# Mutating a nanobody against a Haloarculaceae NUDIX hydrolase

Target, a NUDIX hydrolase from Haloarculaceae (possibly one domain): MYRSNAAARLRRHVGALLSDLAAEHGELEVVRRRWDADPASYDALAEAFEAFDVVGGATARVRDPEGRLLLVRRADGPWADPGDARRPGEDYRECARRAVREATGIAARLDDLTAVHVHVAEDPFDRPPLPDPALVFEATPQRGGAPTPVPGDGVTAADWFRPDDLPADLLYEDLRPAVPDVR

Starting nanobody, numbered sequentially rather than by an antibody scheme: DVQLVESGGGLVQPGGSLRLSCAASGRTSGISLMGWFRQAPGKEREFIGAITVSDGDTYYALSEKGRFTISRDNSKNTLYLQMNSLRPEDTAVYYCAALSLDNWLYDWRAYWGQGTLVTVSS

Here is the predicted structure of the unmutated complex.
Amino acid sequence: MYRSNAAARLRRHVGALLSDLAAEHGELEVVRRRWDADPASYDALAEAFEAFDVVGGATARVRDPEGRLLLVRRADGPWADPGDARRPGEDYRECARRAVREATGIAARLDDLTAVHVHVAEDPFDRPPLPDPALVFEATPQRGGAPTPVPGDGVTAADWFRPDDLPADLLYEDLRPAVPDVR
Amino acid sequence: DVQLVESGGGLVQPGGSLRLSCAASGRTSGISLMGWFRQAPGKEREFIGAITVSDGDTYYALSEKGRFTISRDNSKNTLYLQMNSLRPEDTAVYYCAALSLDNWLYDWRAYWGQGTLVTVSS
Repeated sequence: MYRSNAAARLRRHVGALLSDLAAEHGELEVVRRRWDADPASYDALAEAFEAFDVVGGATARVRDPEGRLLLVRRADGPWADPGDARRPGEDYRECARRAVREATGIAARLDDLTAVHVHVAEDPFDRPPLPDPALVFEATPQRGGAPTPVPGDGVTAADWFRPDDLPADLLYEDLRPAVPDVR
Repeated sequence: DVQLVESGGGLVQPGGSLRLSCAASGRTSGISLMGWFRQAPGKEREFIGAITVSDGDTYYALSEKGRFTISRDNSKNTLYLQMNSLRPEDTAVYYCAALSLDNWLYDWRAYWGQGTLVTVSS
């Protein structure tokens, strides 16, 4: 008999995570985003949690001294911060550093946790929504300046962008400096 | 378009050892994590452990007592489960699974093998 408590357990887990982060970081922004997941993506997200104990991921907004932002692009996707799903046994800071290194070859020093984007996966068959948190860290290159990125790990392009000249197809529009809030 | 095929199951005496294999084929370049599971008759499927594809780091269920070892051969795209000191309660169908975890492109995919039976009996 199928009894899906996965969504409830995941919601409780994410709720506890967010509560802990808010207590630790004070001025944490939480942005909830709707994700119309296809059934295969919904199933894989549920499986990652239920079977592999994988919850969420992390991204790093890496800025050079001139304020340029490090972005990556995978073949069929928009430009985005480097990020990845968390692996079992990995904390979220380790995840963010790994994601930058694997995607671009750049070692980043993480600074503040400033936001959590909680993607809520909804599928067309009204299965219970699944939250997928992405912790957003500010970061700088460990080596000074703006090292040349080397695309890796499925990334097809990586580059530094000026804040006033970002690519048109961004995953999240809140990276644009003219947009004050995304809630 | 990813296939996982387990092999190496069979009948083994208590105290014996068995090595299971899981061959992955198809579009395997996006797989980030592979793992072993088992399901005993009348029980729910149980996580045994997993390995990361890029780093080879292994993770085991908290209940795992160190009799099982996960490894992977990158050149053959094959996952292994070495099981030692086998006991009758290890009797189960053993499954291989793989996850493609691209959170930012919403390209989450899971793949399962058909399973291989391990019977431990005297």

All structures and outcomes here were predicted by a model, not measured experimentally.

## Round 1: R to G at position 109

Mutating R to G at position 109, in CDR3, sharply decreased predicted affinity. The arginine had formed a salt bridge with target D38, hydrogen-bonded to S41 and rested against A40. Glycine has no side chain to do these jobs, and the variant could not be placed reliably on the target. The starting sequence remained the working design.

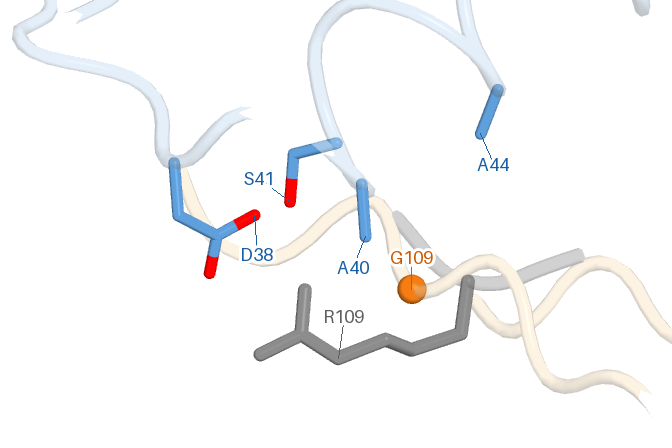
R to G at position 109, with the old side chain gray, the new residue orange, and target D38, A40, S41 and A44 blue. Each close-up shows one of several predicted models, with close polar atoms joined by dashes; a bond that most other predictions lack is treated as absent in the text.

## Round 2: L to P at position 105

L to P at position 105, in CDR3, was predicted to strengthen binding. Leucine had found no consistent partner, whereas proline lay against target H119. That contact, perhaps with a stiffer loop, apparently outweighed a lost hydrogen bond from binder W104 to the backbone of target G83. P105 joined the working design.

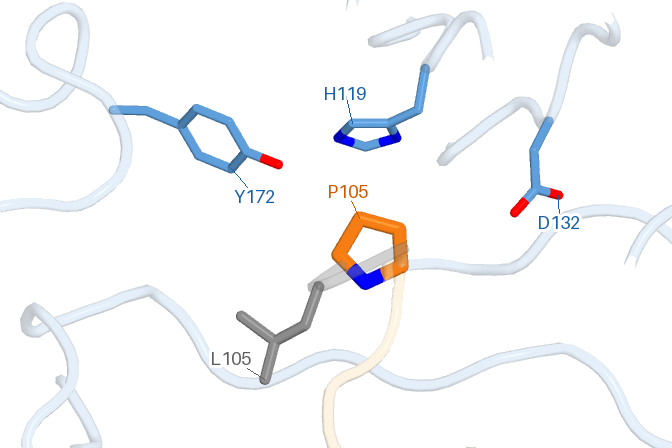
L to P at position 105 near target H119, D132 and Y172, with the old binder overlaid on the new pose.

## Round 3: D to Y at position 107

Predicted affinity fell steeply with D to Y at position 107. This CDR3 aspartate had only grazed target W35 and S41. Tyrosine grazed S41, and binder L101 gained contact with target A85. These small changes did not explain the loss. D107 stayed.

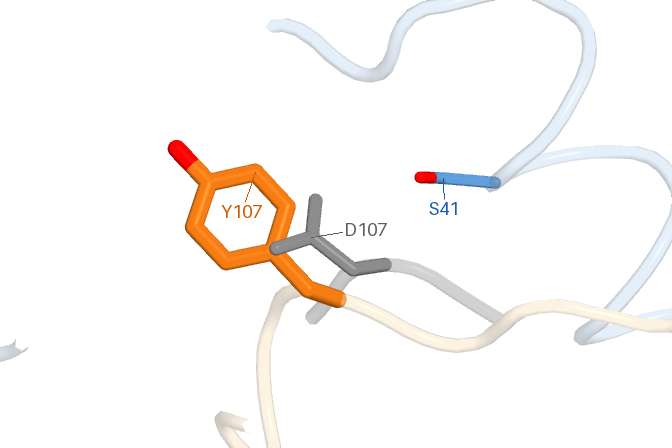
D to Y at position 107 beside target S41.

## Round 4: L to W at position 99 and Y to I at position 106

Together, these CDR3 mutations were predicted to weaken binding greatly, and both were discarded. L99 had sat against target A48 and F52, and Y106 against target W35 and H119. The variant had no dependable placement. Tryptophan may have crowded the target helix, or isoleucine may have missed W35, but their effects could not be separated.

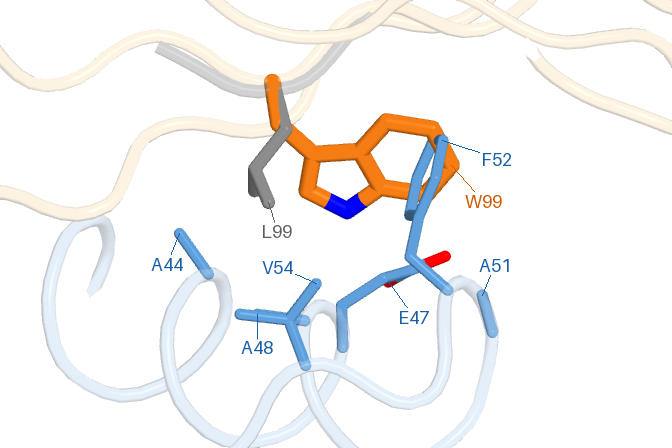
L to W at position 99, overlaid on the earlier pose near target A48, A51, F52 and V54.

## Round 5: R to H at position 109

R to H at position 109 decreased predicted affinity and was dropped. In the working design's model, arginine only leaned on target A40. Histidine merely brushed A44, and the backbone of binder W108 lost its hydrogen bond to target S41. As with glycine, a shorter residue seemed less able to hold this stretch against the helix.

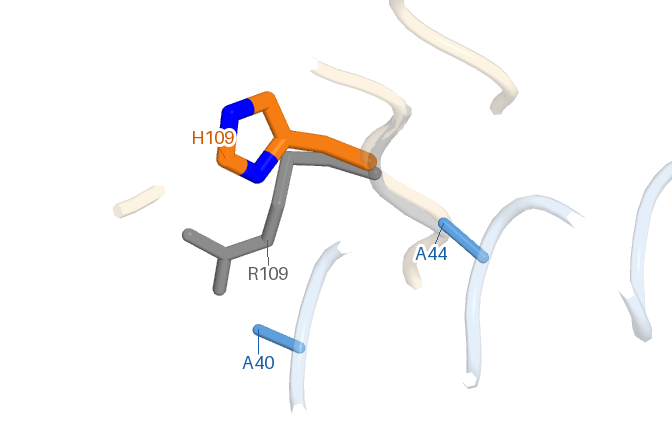
R to H at position 109 with target A40 and A44.

## Round 6: S to N at position 54

S to N at position 54, in CDR2, left predicted affinity essentially unchanged. Serine had hydrogen-bonded to target R87 and E102, while asparagine bonded to D153 instead. One polar arrangement apparently substituted for another, and S54 was retained.

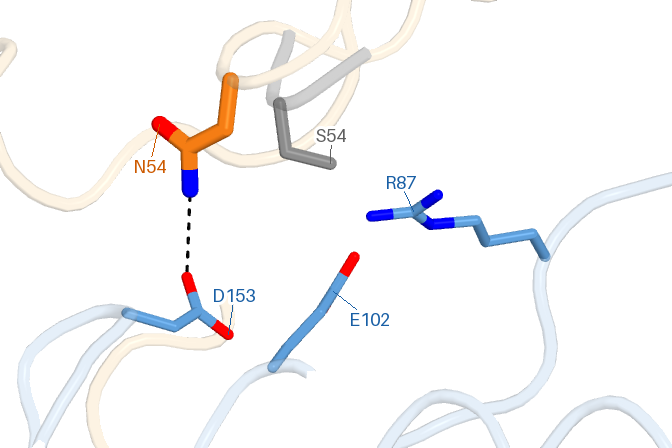
S to N at position 54 among target R87, E102 and D153.

## Round 7: L to I at position 101 and D to T at position 102

Predicted affinity increased with this CDR3 pair, and both mutations were carried forward. Isoleucine, like leucine, only skimmed target A85. Threonine lightly touched target R74, where aspartate had lacked a stable partner. Such faint contacts did not account for the gain, and neither mutation could be credited alone.

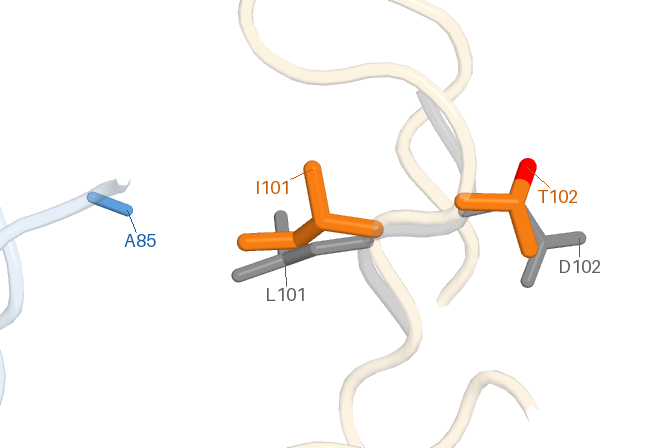
L to I at position 101 and D to T at position 102, with target A85.

## Round 8: W to V at position 108 and R to L at position 109

These CDR3 mutations brought a large decrease in predicted affinity and were rejected. W108 had covered target A44, L45, A48 and A85, with a backbone hydrogen bond to S41. Valine kept only A44 and L45. Leucine lost the salt bridge to target D38 and hydrogen bond to S41 that R109 made in this working design.

Binder A110 also left target E47, although binder W104 gained target A58. Lost nonpolar coverage and lost polar bonds may both have contributed.

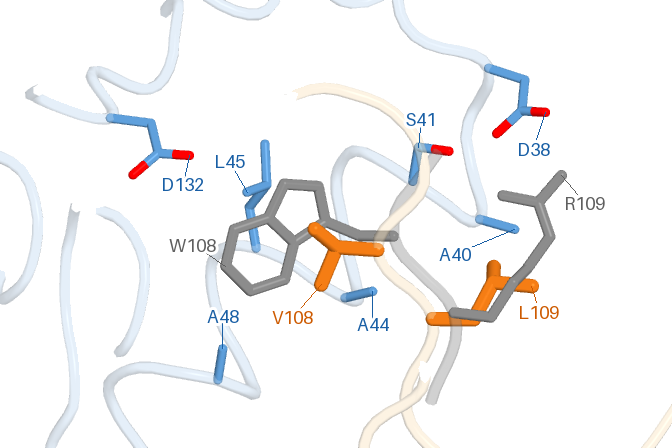
W to V at position 108 and R to L at position 109, near target D38, S41, A44, L45 and A48.

## Round 9: Y to G at position 106 and W to L at position 108

This pair was predicted to weaken binding severely, so neither mutation was kept. Glycine gave up the tyrosine's packing against target W35 and H119, leaving glancing contacts with W35 and S41. Leucine held only target A44 and L45, as valine had. Binder W104 again gained target A58, while binder W112 lost its packing against target E47. The aromatic rings probably mattered, though their shares remained unknown.

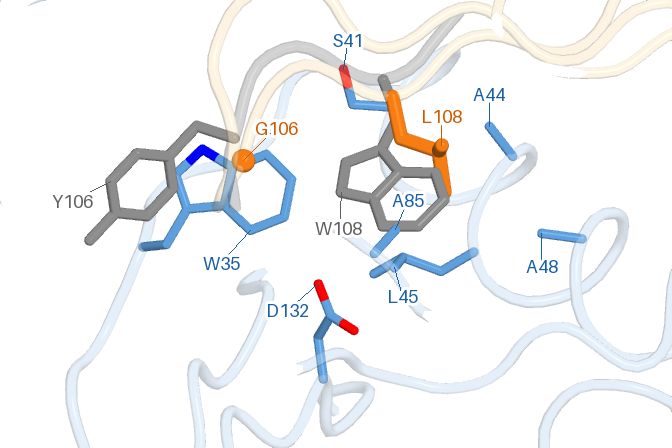
Y to G at position 106 and W to L at position 108, near target W35, S41, L45, A48 and A85.

## Round 10: A to Y at position 110

With A to Y at position 110, in CDR3, predicted affinity decreased sharply. Tyrosine kept alanine's contacts with target A44 and E47 and added F52. In the binder's framework, however, R45 lost a salt bridge to target E47, and W112 came away from target E47 and A51. The new side chain may have displaced its neighbors. The mutation was set aside.

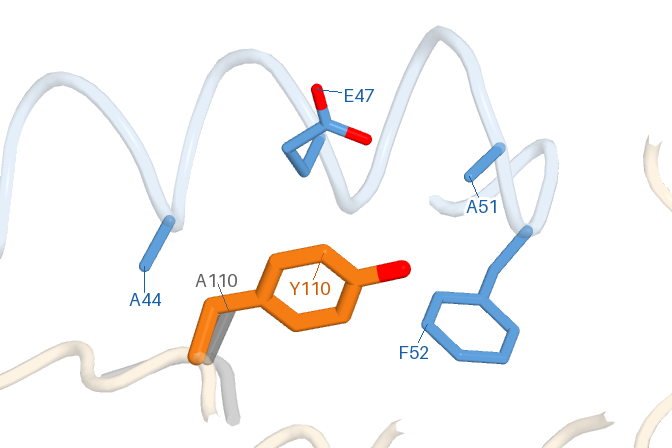
A to Y at position 110 facing target A44, E47, A51 and F52.

## Round 11: L to I at position 33

L to I at position 33, in CDR1, made little difference to predicted affinity. The isomer kept target F52 but lost P88, while binder L99 picked up target V54. These nonpolar changes plausibly balanced out, and L33 stayed.

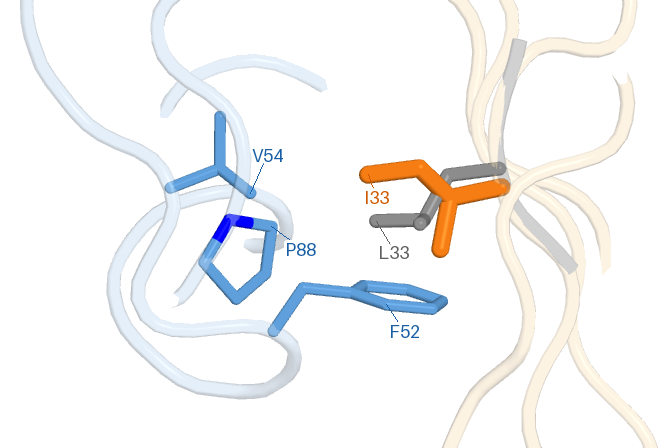
L to I at position 33 with target F52, V54 and P88.

## Round 12: A to F at position 110

A to F at position 110 was predicted to strengthen binding and entered the working design. Phenylalanine kept target A44 and E47 and extended along the helix to A48, A51 and F52. Binder F47 gained target F52, binder L99 gained target V54, and binder W112 hydrogen-bonded to target E47. In exchange, binder R45, Y106 and W108 lost their respective contacts with target E47, H119 and A44.

Tyrosine had also broken the R45 salt bridge, so that loss could not explain their opposite outcomes. The two rings differ by a hydroxyl, which was probably too bulky or polar for this largely nonpolar patch.

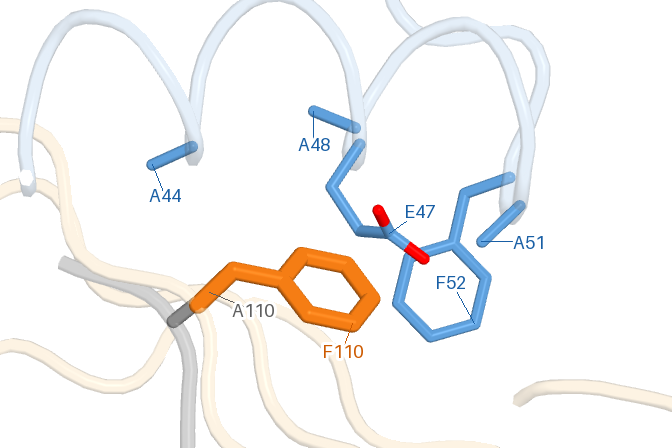
A to F at position 110 facing target A44, E47, A48, A51 and F52.

## Round 13: Y to M at position 106

Predicted affinity held about level after Y to M at position 106. Methionine preserved the contact with target W35, while binder W104 and W108 gained target A58 and D132, respectively. A long nonpolar side chain could apparently stand in for the ring. The working design kept Y106.

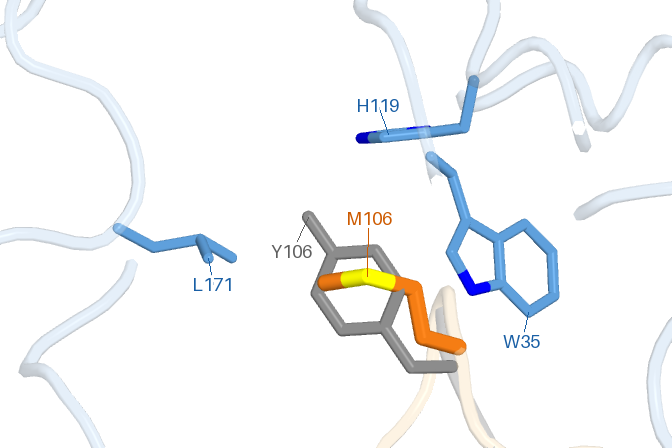
Y to M at position 106 near target W35, H119 and L171.

## Round 14: D to E at position 55 and Y to D at position 59

These CDR2 mutations left predicted affinity about the same and were not adopted. The longer glutamate moved the salt bridge from target R87 to R101 but approached the like-charged target E102. Aspartate at position 59 kept target P88 and lost G89. Either both changes were mild or they offset each other.

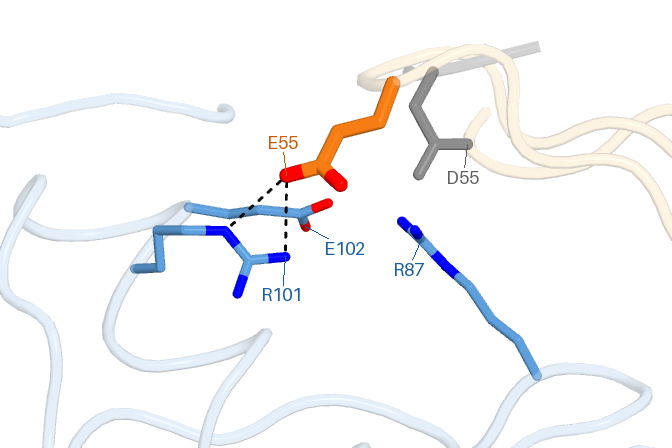
D to E at position 55 among target R87, R101 and E102.

## Round 15: Y to P at position 106

Y to P at position 106 was predicted to weaken binding, and tyrosine stayed. Proline lost target W35 and only brushed D132. Binder W104 lost target A85, and binder W108 lost its backbone bond to target S41. New contacts, from binder P105 to target L171 and from W108 to target A44 and D132, did not compensate. Since methionine was tolerated, proline was probably too short to reach W35 or too restrictive for the backbone.

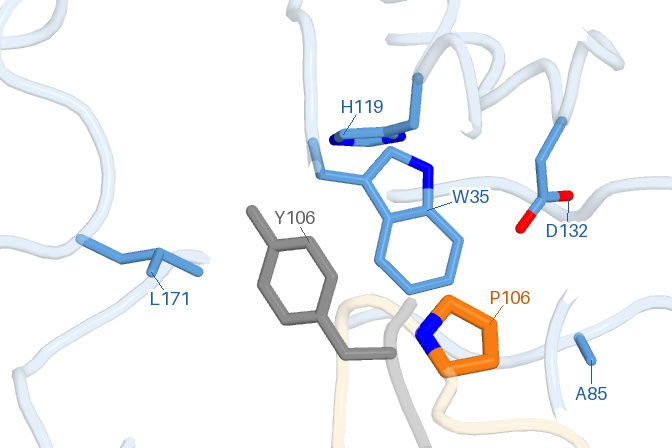
Y to P at position 106 near target W35, A85, H119, D132 and L171.

## The resulting design

The best design overall: DVQLVESGGGLVQPGGSLRLSCAASGRTSGISLMGWFRQAPGKEREFIGAITVSDGDTYYALSEKGRFTISRDNSKNTLYLQMNSLRPEDTAVYYCAALSITNWPYDWRFYWGQGTLVTVSS

It carried L to I at position 101, D to T at position 102, L to P at position 105 and A to F at position 110. Its predicted affinity was far above the starting design's, and its interface was modelled with confidence.

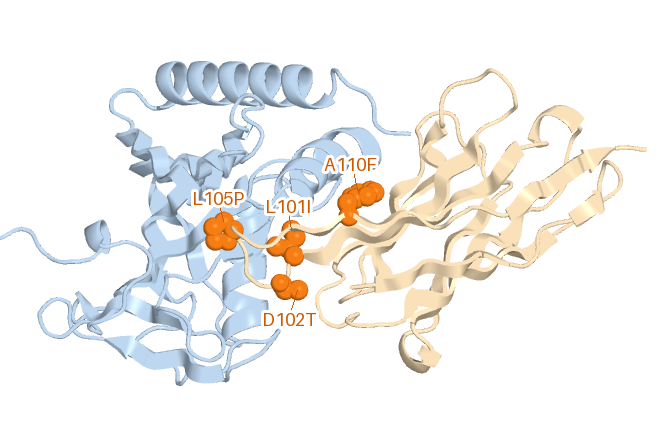
The final complex, with the target pale blue, the binder pale orange and the mutated side chains as orange spheres.

## What the predictions favored

The predictions favored a CDR3 that covered the target helix from A40 to F52. On the binder, this meant arginine at 109 facing target D38 and S41, phenylalanine at 110, and probably tryptophan at 108, which was changed only in pairs. Against the target's strands, they favored proline at 105 and a tyrosine or methionine at 106 that reached W35.

Binder W104, W112 and the nonpolar residues around target F52 (L33, F37, F47, A50 and L99) also carried the modelled interface, although most were never varied. I101 and T102 helped as a pair, and CDR2 tolerated the polar substitutions tried.

The predictions disfavored glycine or histidine at 109, tyrosine at 107 or 110, proline at 106, and the paired mutations that shrank W108 or enlarged L99.